# A nanobody against a bacterial ribosomal subunit interface protein

The target is a bacterial ribosomal subunit interface protein, possibly a single domain of it. The site is a helical surface where hydrophobic side chains lie among serines and charged residues.

Target sequence: MNISFTSRHFDASENLKEFSKGSVEKLEHFYDRIVSCDIVLEPTSDPKYPQKAELILKVPRKVIAVNEKAESYEKAISVAVDVATRQLKRYKQKLQEVH

The binder is a nanobody (VHH) of 126 residues.

Starting design: EVQLVESGGGVVQPGGSLRLSCAASGFLAFVNVMYWYRQAAGIERELIASINVFGEADYVKSVKGRFTISRDNSENTMYLQMNSLRAEDTGLYYCAYGLNMLAPSLSDAADDIKNWGQGTLVTVSS

Computed backbone of the complex, before any changes:
């Protein structure tokens, strides 16, 4: 799986980049047919949830997009990855049912 | 695939302490929720505690204040410190890992479990 990382309007630390890519790499252990994942981090104007993560996953015949905001980028990424995991689970189940 | 091996079980008197370890092999230390379960004879496995990727822990009422779950991501190991042990704490203790990075509610934990260890026996008797 090809992973790209983009931070908009801030400079991401190396620790944040490593956490982001590592968190997304777990999806490949769940489903090995993922083509790519784009990680986009950016601040929001919401004082309660000031940090947003977007994941754009390309799988065969589908694009899965997840947007989450939280108190920190790490939390936003974690929520987004968990949402993506649930969507990948549904996608895999539909492929098996169509069989 | 992630493999889990529990250790640190043994025989201890009431009021005593034990520390359990769960060594994980694979890509788990910072990406999955981990759990401790226990099973007394003739009873279904029961959840005791969970810990998410940020080290945030949650406990069932019967062990809260006596047990402490922790994780060392650099060693890929989870721990359970058990203090003030009681006879009802006797059982086979399992570690498990889940699909999620953040803990679901304690009632939803069983649906999250991907794999189990083999267990380590804890006996609390005088």
């Amino acid at each position: 799986m090809n992973i790209s990382f983009t931070s908009r309007h801030f400079d991401a630390s190396e620790n944040l980049k490593e956490f982001s890519k590592g968190s997304v790499e777990k999806l490949e252990h769940f489903y090995d047919r993922i083509v790519s994942c784009d990680i986009v981090l950016e601040p929001t104007s919401d004082p309660k949830y000031p940090q947003k993560a977007e994941l754009i996953l390309k799988v065969p015949r589908k694009v899965i997009a997840v947007n989450e905001k939280a108190e920190s980028y790490e939390k936003a990424i974690s929520v987004a990855v968990d949402v993506a995991t649930r969507q990948l689970k549904r996608y895999k189940q539909k492929l098996q049912e169509v069989h | 695939e992630v493999q889990l091996v529990e250790s640190g079980g043994g025989v201890v008197q009431p009021g005593g302490s034990l520390r359990l370890s769960c060594a994980a092999s694979g890509f788990l230390a910072f990406v999955n929720v981990m759990y401790w379960y226990r099973q007394a004879a003739g009873i279904e496995r029961e959840l005791i505690a969970s810990i998410n990727v940020f080290g945030e822990a949650d406990y069932v009422k019967s062990v809260k204040g006596r047990f402490t779950i922790s994780r060392d991501n650099s060693e890929n190991t989870m721990y359970l410190q058990m203090n003030s042990l009681r006879a009802e704490d006797t059982g086979l203790y399992y570690c498990a890992y889940g699909l999620n990075m953040l803990a679901p509610s304690l009632s939803d934990a069983a649906d999250d479990i991907k794999n189990w260890g083999q267990g380590t026996l804890v006996t609390v008797s005088s």

Every structure and outcome described here is computed, and none is measured. Residues are numbered sequentially along each chain, without an antibody numbering scheme.

All three binding loops of the starting design meet the target. In CDR1, F27 rests against target K26 and H29, and V31 contacts target K26. In CDR2, F54 lies against target F19, E74, K75 and S78. In CDR3, the stretch from L99 to L102 spans the helices, with backbone hydrogen bonds to target K26 and D82. Each variant makes one swap in the best design so far and is compared with that design.

## 1. L102->G

The swap L102->G in CDR3 ranks lower than the starting design. Leucine lies against target K75, S78 and V79 and makes a backbone hydrogen bond to D82. With glycine, the prediction cannot place the binder reliably. Glycine removes the nonpolar side chain and loosens the backbone, and either effect could unsettle the loop.

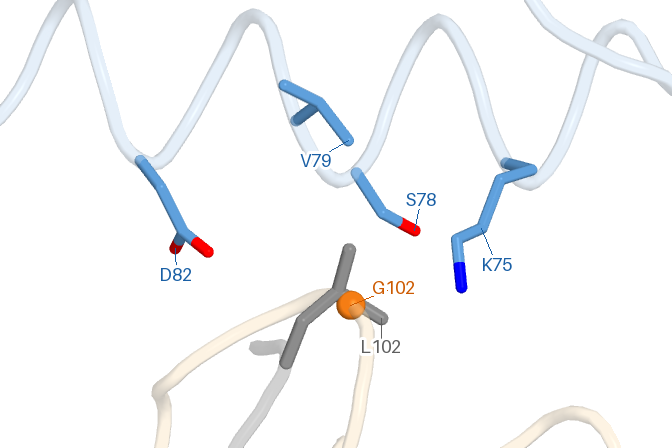
L102->G beside target K75, S78, V79 and D82, with the old side chain in gray, the new residue in orange and the target's residues in blue. The close-ups each come from a single predicted structure, whose polar contacts are dashed; only those that persist from model to model count as bonds in the text.

## 2. F54->K

With F54->K in CDR2, the variant is a poorer predicted binder. The phenylalanine ring sits against target F19, E74, K75 and S78, whereas the lysine variant has no dependable pose. Lysine could in principle pair with target E74, but it probably covers F19 less well and brings a positive charge close to K75.

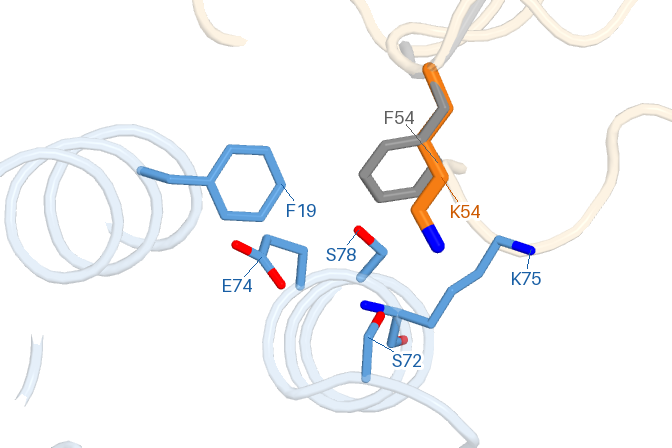
F54->K, laid onto the earlier design's pose, with target F19, S72, E74, K75 and S78.

## 3. L102->D

L102->D comes out behind in the prediction. The leucine's contacts with target K75, S78 and V79 give way to an uncertain placement of the binder. Aspartate would put a negative charge beside nonpolar V79 and acidic D82 on the target. Taken with the glycine variant, this suggests that the leucine side chain itself matters.

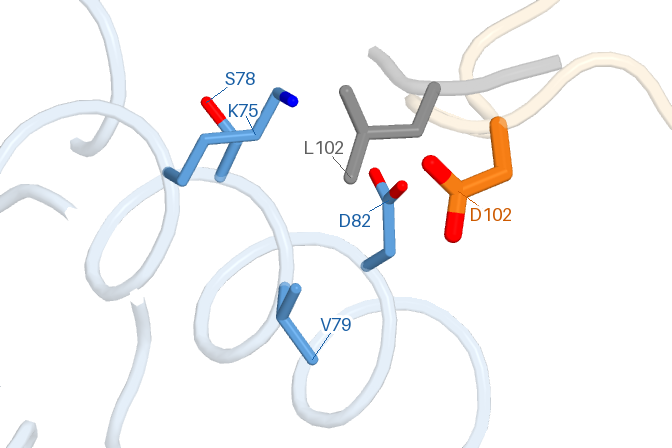
L102->D, superimposed on the earlier design's pose, near target K75, S78, V79 and D82.

## 4. L99->W

The CDR3 swap L99->W ranks about level with the starting design, which remains the best design so far. Both residues make a backbone hydrogen bond to target K26 and lean on F30, but tryptophan lacks the leucine's contact with target T85. The position seems to have room for a large ring without profiting from it.

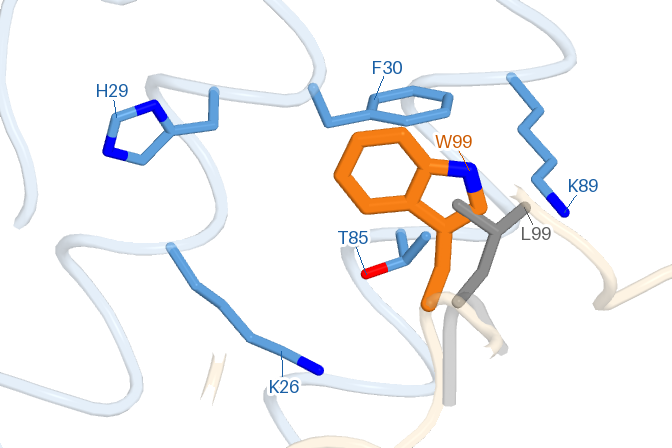
L99->W among target K26, H29, F30, T85 and K89.

## 5. K114->E

With K114->E in CDR3, the modelled interface improves greatly, and the swap is carried forward. Lysine has no consistent contact with the target, and glutamate only grazes target F30 and K89.

Such light contact does not account for so large a gain. A plausible reason is electrostatic: reversing the charge near target K89 could turn repulsion into attraction, which acts even without close packing. The model shows no salt bridge from E114, so this remains an inference.

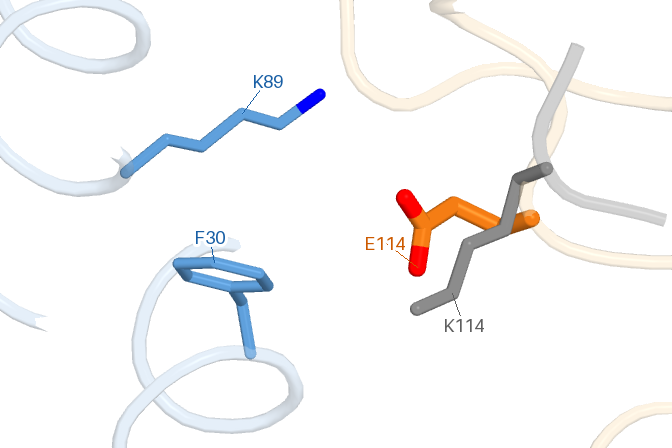
K114->E with target F30 and K89.

## 6. M101->H

The variant with M101->H in CDR3 is predicted to bind far worse than the best design so far. Methionine reaches target F19, S23 and K26 on one helix and S78 and V81 on the other, and makes a backbone hydrogen bond to D82. With histidine, no reliable complex emerges. A shorter, rigid, polar side chain is probably a poor substitute for a flexible, nonpolar one between the helices.

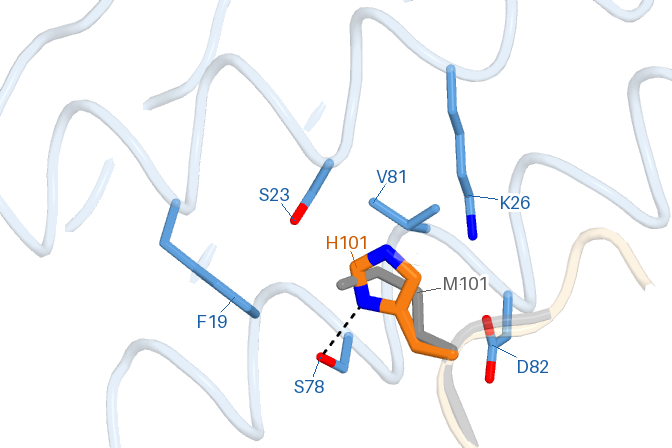
M101->H surrounded by target F19, S23, K26, S78, V81 and D82.

## 7. L28->K

L28->K in CDR1 ranks higher and joins E114 in the best design so far. Leucine only brushes target G22, while lysine forms a salt bridge with target E28.

Other contacts shift too. Binder A29 now meets target G22, binder V53 meets target F19, and binder L99 reaches target K89, although binder V31 loses its backbone hydrogen bond to target K26. The gain may come from giving an underused position a charged partner, from the accompanying adjustment of the loops, or from both.

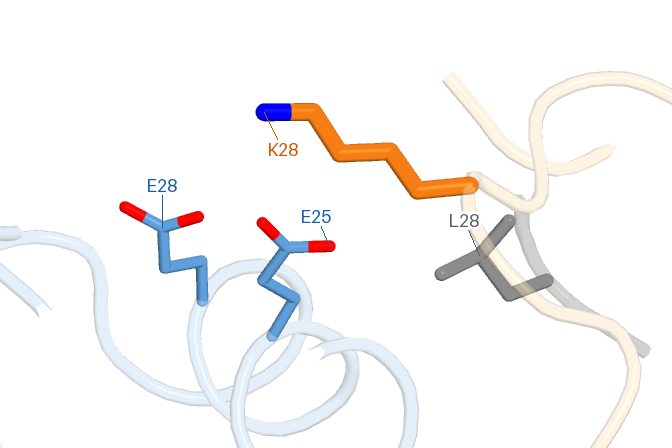
L28->K, with the old binder laid onto the new pose, beside target E25 and E28.

## 8. M101->F

The modelled interface deteriorates sharply with M101->F. Methionine fits among target F19, S23, K26, S78 and V81, but the phenylalanine variant cannot be placed with confidence. Since phenylalanine is also nonpolar, hydrophobicity alone appears insufficient here. Its broad ring may not suit a space that a slender chain can thread.

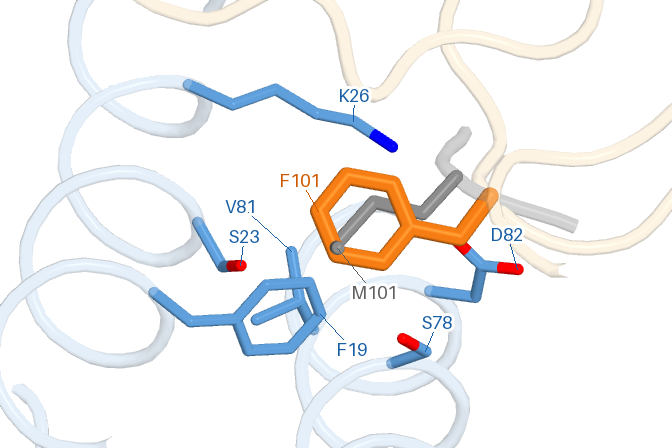
M101->F with target F19, S23, K26, S78, V81 and D82.

## 9. K28->R

K28->R gives a poorer predicted binder, so lysine stays. Arginine keeps the positive charge, but its salt bridge goes to target E25 in place of target E28. The longer side chain and broader charged tip may favor a pairing that is less useful to the loop, though the contacts alone do not show why one partner should be better.

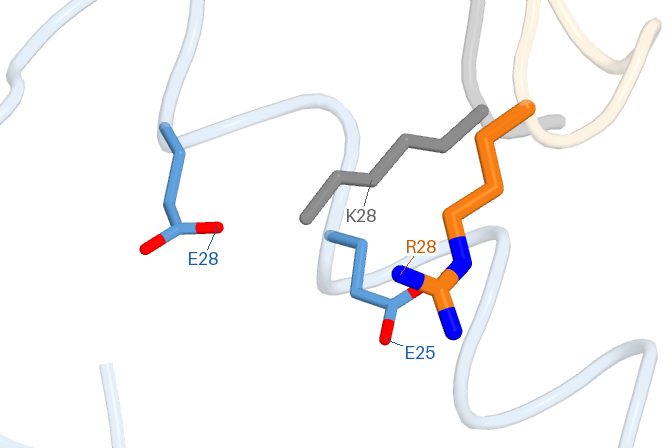
K28->R next to target E25 and E28.

## 10. F54->W

F54->W falls far behind in the prediction. Tryptophan keeps the phenylalanine's contacts with target F19, E74, K75 and S78 and even adds a hydrogen bond to S78. Meanwhile, the neighboring binder residue V53 loses touch with target F19. The larger ring may displace CDR2, although the visible change is small for such a drop.

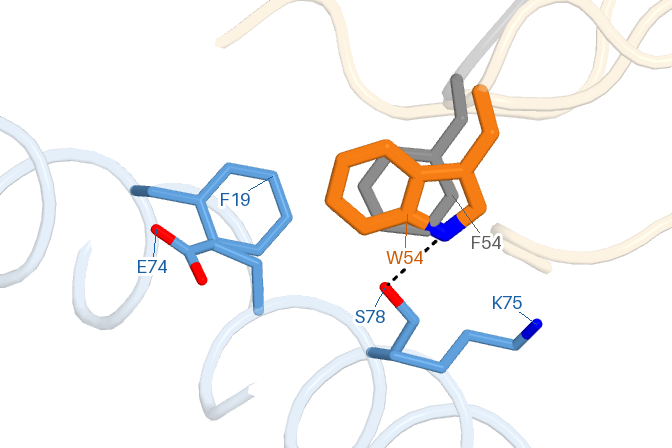
F54->W against target F19, E74, K75 and S78.

## 11. M101->L

The swap M101->L ranks far lower. Methionine bridges the target helices, from F19 to V81, whereas leucine leaves the binder without a trustworthy pose. Leucine is similar in size and also nonpolar, but it is branched and has less reach. This points to shape and flexibility as likely reasons that methionine suits the position.

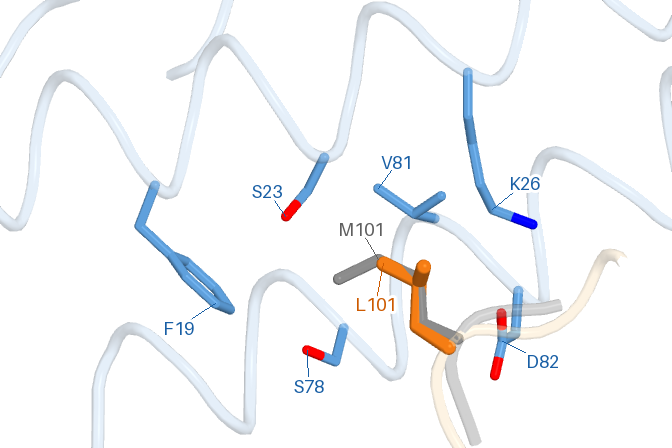
L101 and the original methionine of M101->L among target F19, S23, K26, S78, V81 and D82.

## 12. A29->T

A29->T in CDR1 leaves the ranking essentially unchanged, and alanine is retained. Either side chain rests on target G22, where the lack of a side chain leaves the helix surface open. Elsewhere, target K89 loses its contact with binder L99 and its backbone hydrogen bond with binder D111. Those losses by themselves therefore seem to cost little.

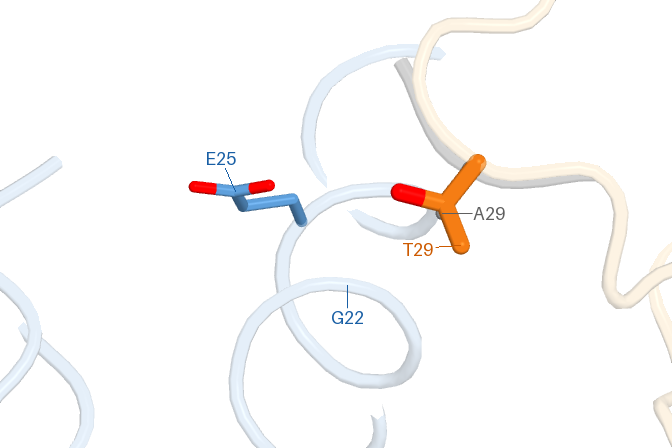
A29->T beside target G22 and E25.

## 13. L102->F

With L102->F, the nanobody is predicted to bind much worse. Phenylalanine touches the same target residues as leucine, K75, S78 and V79, and preserves the backbone hydrogen bond to D82. Binder L99 parts from target K89, but that also happens in variant 12 without penalty, so the contacts do not explain the result. With glycine and aspartate also behind, a medium-sized aliphatic side chain seems the best fit among those tried.

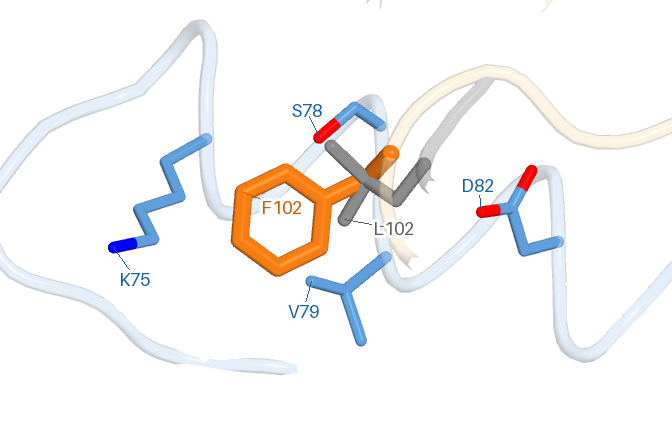
L102->F with target K75, S78, V79 and D82.

## 14. V31->T

The modelled interface deteriorates with V31->T in CDR1. Valine sits against target K26, while threonine only skims G22, S23 and K26. Binder L99 and D111 also lose their contacts with target K89. Threonine has nearly the shape of valine, with a hydroxyl replacing a methyl, so the added polarity probably weakens packing along the hydrocarbon part of the target lysine.

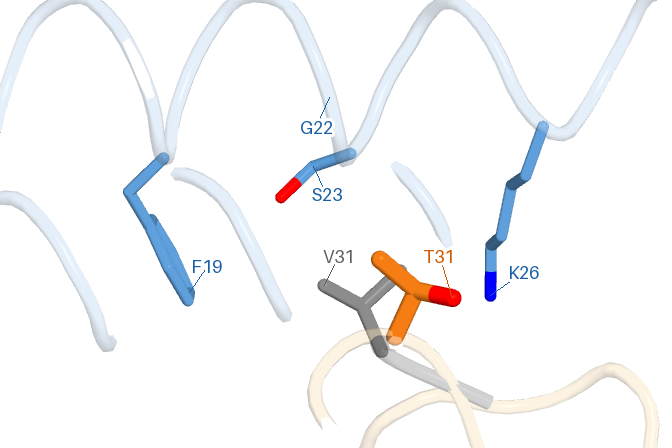
V31->T near target F19, G22, S23 and K26.

## 15. V31->I

V31->I makes a far poorer predicted binder. Isoleucine keeps the contact with target K26 and adds S23, but the salt bridge from binder K28 to target E28 disappears. So do the contacts of binder A29 with target G22 and binder L99 with target K89. The extra carbon may prop CDR1 away from the helix, gaining a local contact at its neighbors' expense.

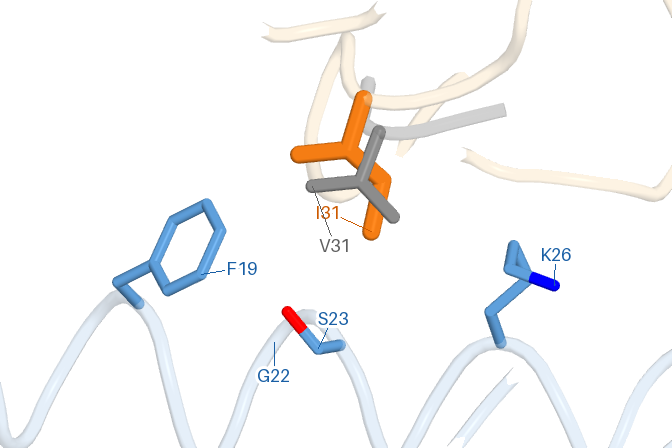
V31->I alongside target F19, G22, S23 and K26.

## 16. M101->H

M101->H, now made in the design that carries K28, again ranks far lower. This time the complex is defined well enough to inspect. Histidine keeps the methionine's contacts with target F19, S23, K26, S78 and V81 and the backbone hydrogen bond to D82, and adds hydrogen bonds to S23 and K26. Binder L99 loses its contact with target K89.

These contacts give no clear reason for the drop. One possibility is that the new hydrogen bonds do not repay the cost of fitting a rigid, polar ring between the helices.

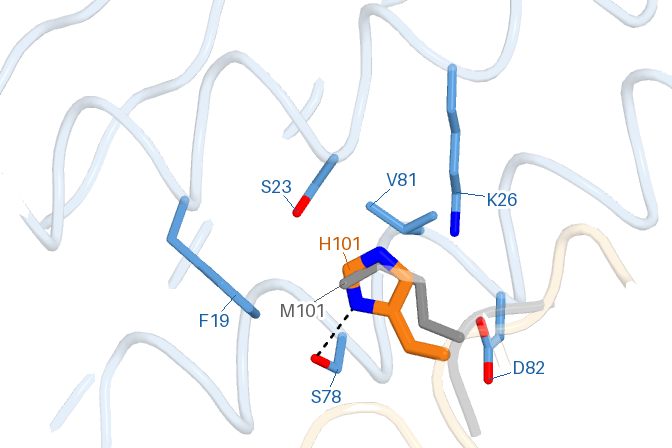
M101->H amid target F19, S23, K26, S78, V81 and D82.

## 17. N100->L

N100->L in CDR3 comes out ahead in the prediction and is kept. Asparagine rests only against target D82, whereas leucine extends to T85 and R86 as well. Binder V31 also gains a contact with target F19. Although the leucine's partners are polar or charged, their side chains contain hydrocarbon surface, which leucine probably covers better than an amide does.

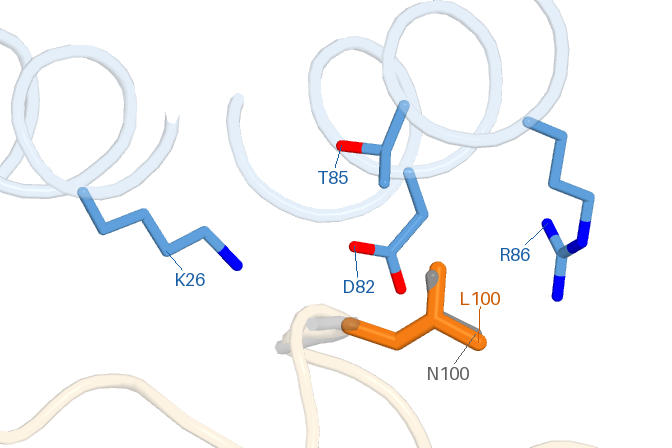
N100->L with target K26, D82, T85 and R86.

## The final design and what the target wants

Variant 17 is the best design overall. It carries L28->K/N100->L/K114->E, ranks far higher than the start and has a confidently predicted interface.

Final sequence: EVQLVESGGGVVQPGGSLRLSCAASGFKAFVNVMYWYRQAAGIERELIASINVFGEADYVKSVKGRFTISRDNSENTMYLQMNSLRAEDTGLYYCAYGLLMLAPSLSDAADDIENWGQGTLVTVSS

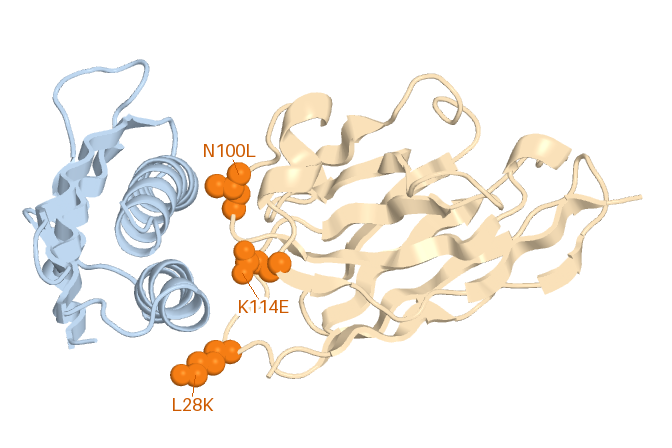
The whole final complex, with the target in pale blue, the binder in pale orange and the side chains that differ from the start as orange spheres.

The predictions favor a nonpolar CDR3 stretch at binder positions 99 to 102, held by backbone hydrogen bonds to target K26 and D82. At its center they favor the slender, flexible M101, since histidine, phenylalanine and leucine all rank far lower. Leucine is preferred at 100, along target D82, T85 and R86, and at 102, against target K75, S78 and V79. Position 99 accepts leucine or tryptophan.

In the other loops, the predictions favor phenylalanine at 54 and valine at 31, both touching target F19 in the final model. Position 29 takes alanine or threonine over target G22.

Around this core they favor complementary charges: lysine at binder position 28 near target E28, and glutamate at 114 near target K89. The K28 salt bridge appears in variant 7 but is not among the final model's main contacts, so that pairing is less certain. In the final model, target K89 forms a salt bridge with binder D112 and a backbone hydrogen bond with binder D111.

The predictions disfavor added bulk at binder positions 31, 54 and 102, the polar or charged replacements tried there, glycine at 102 and arginine at 28. Even a conservative swap or an added hydrogen bond can come with a much lower ranking, so fit appears to matter most in the core of this site.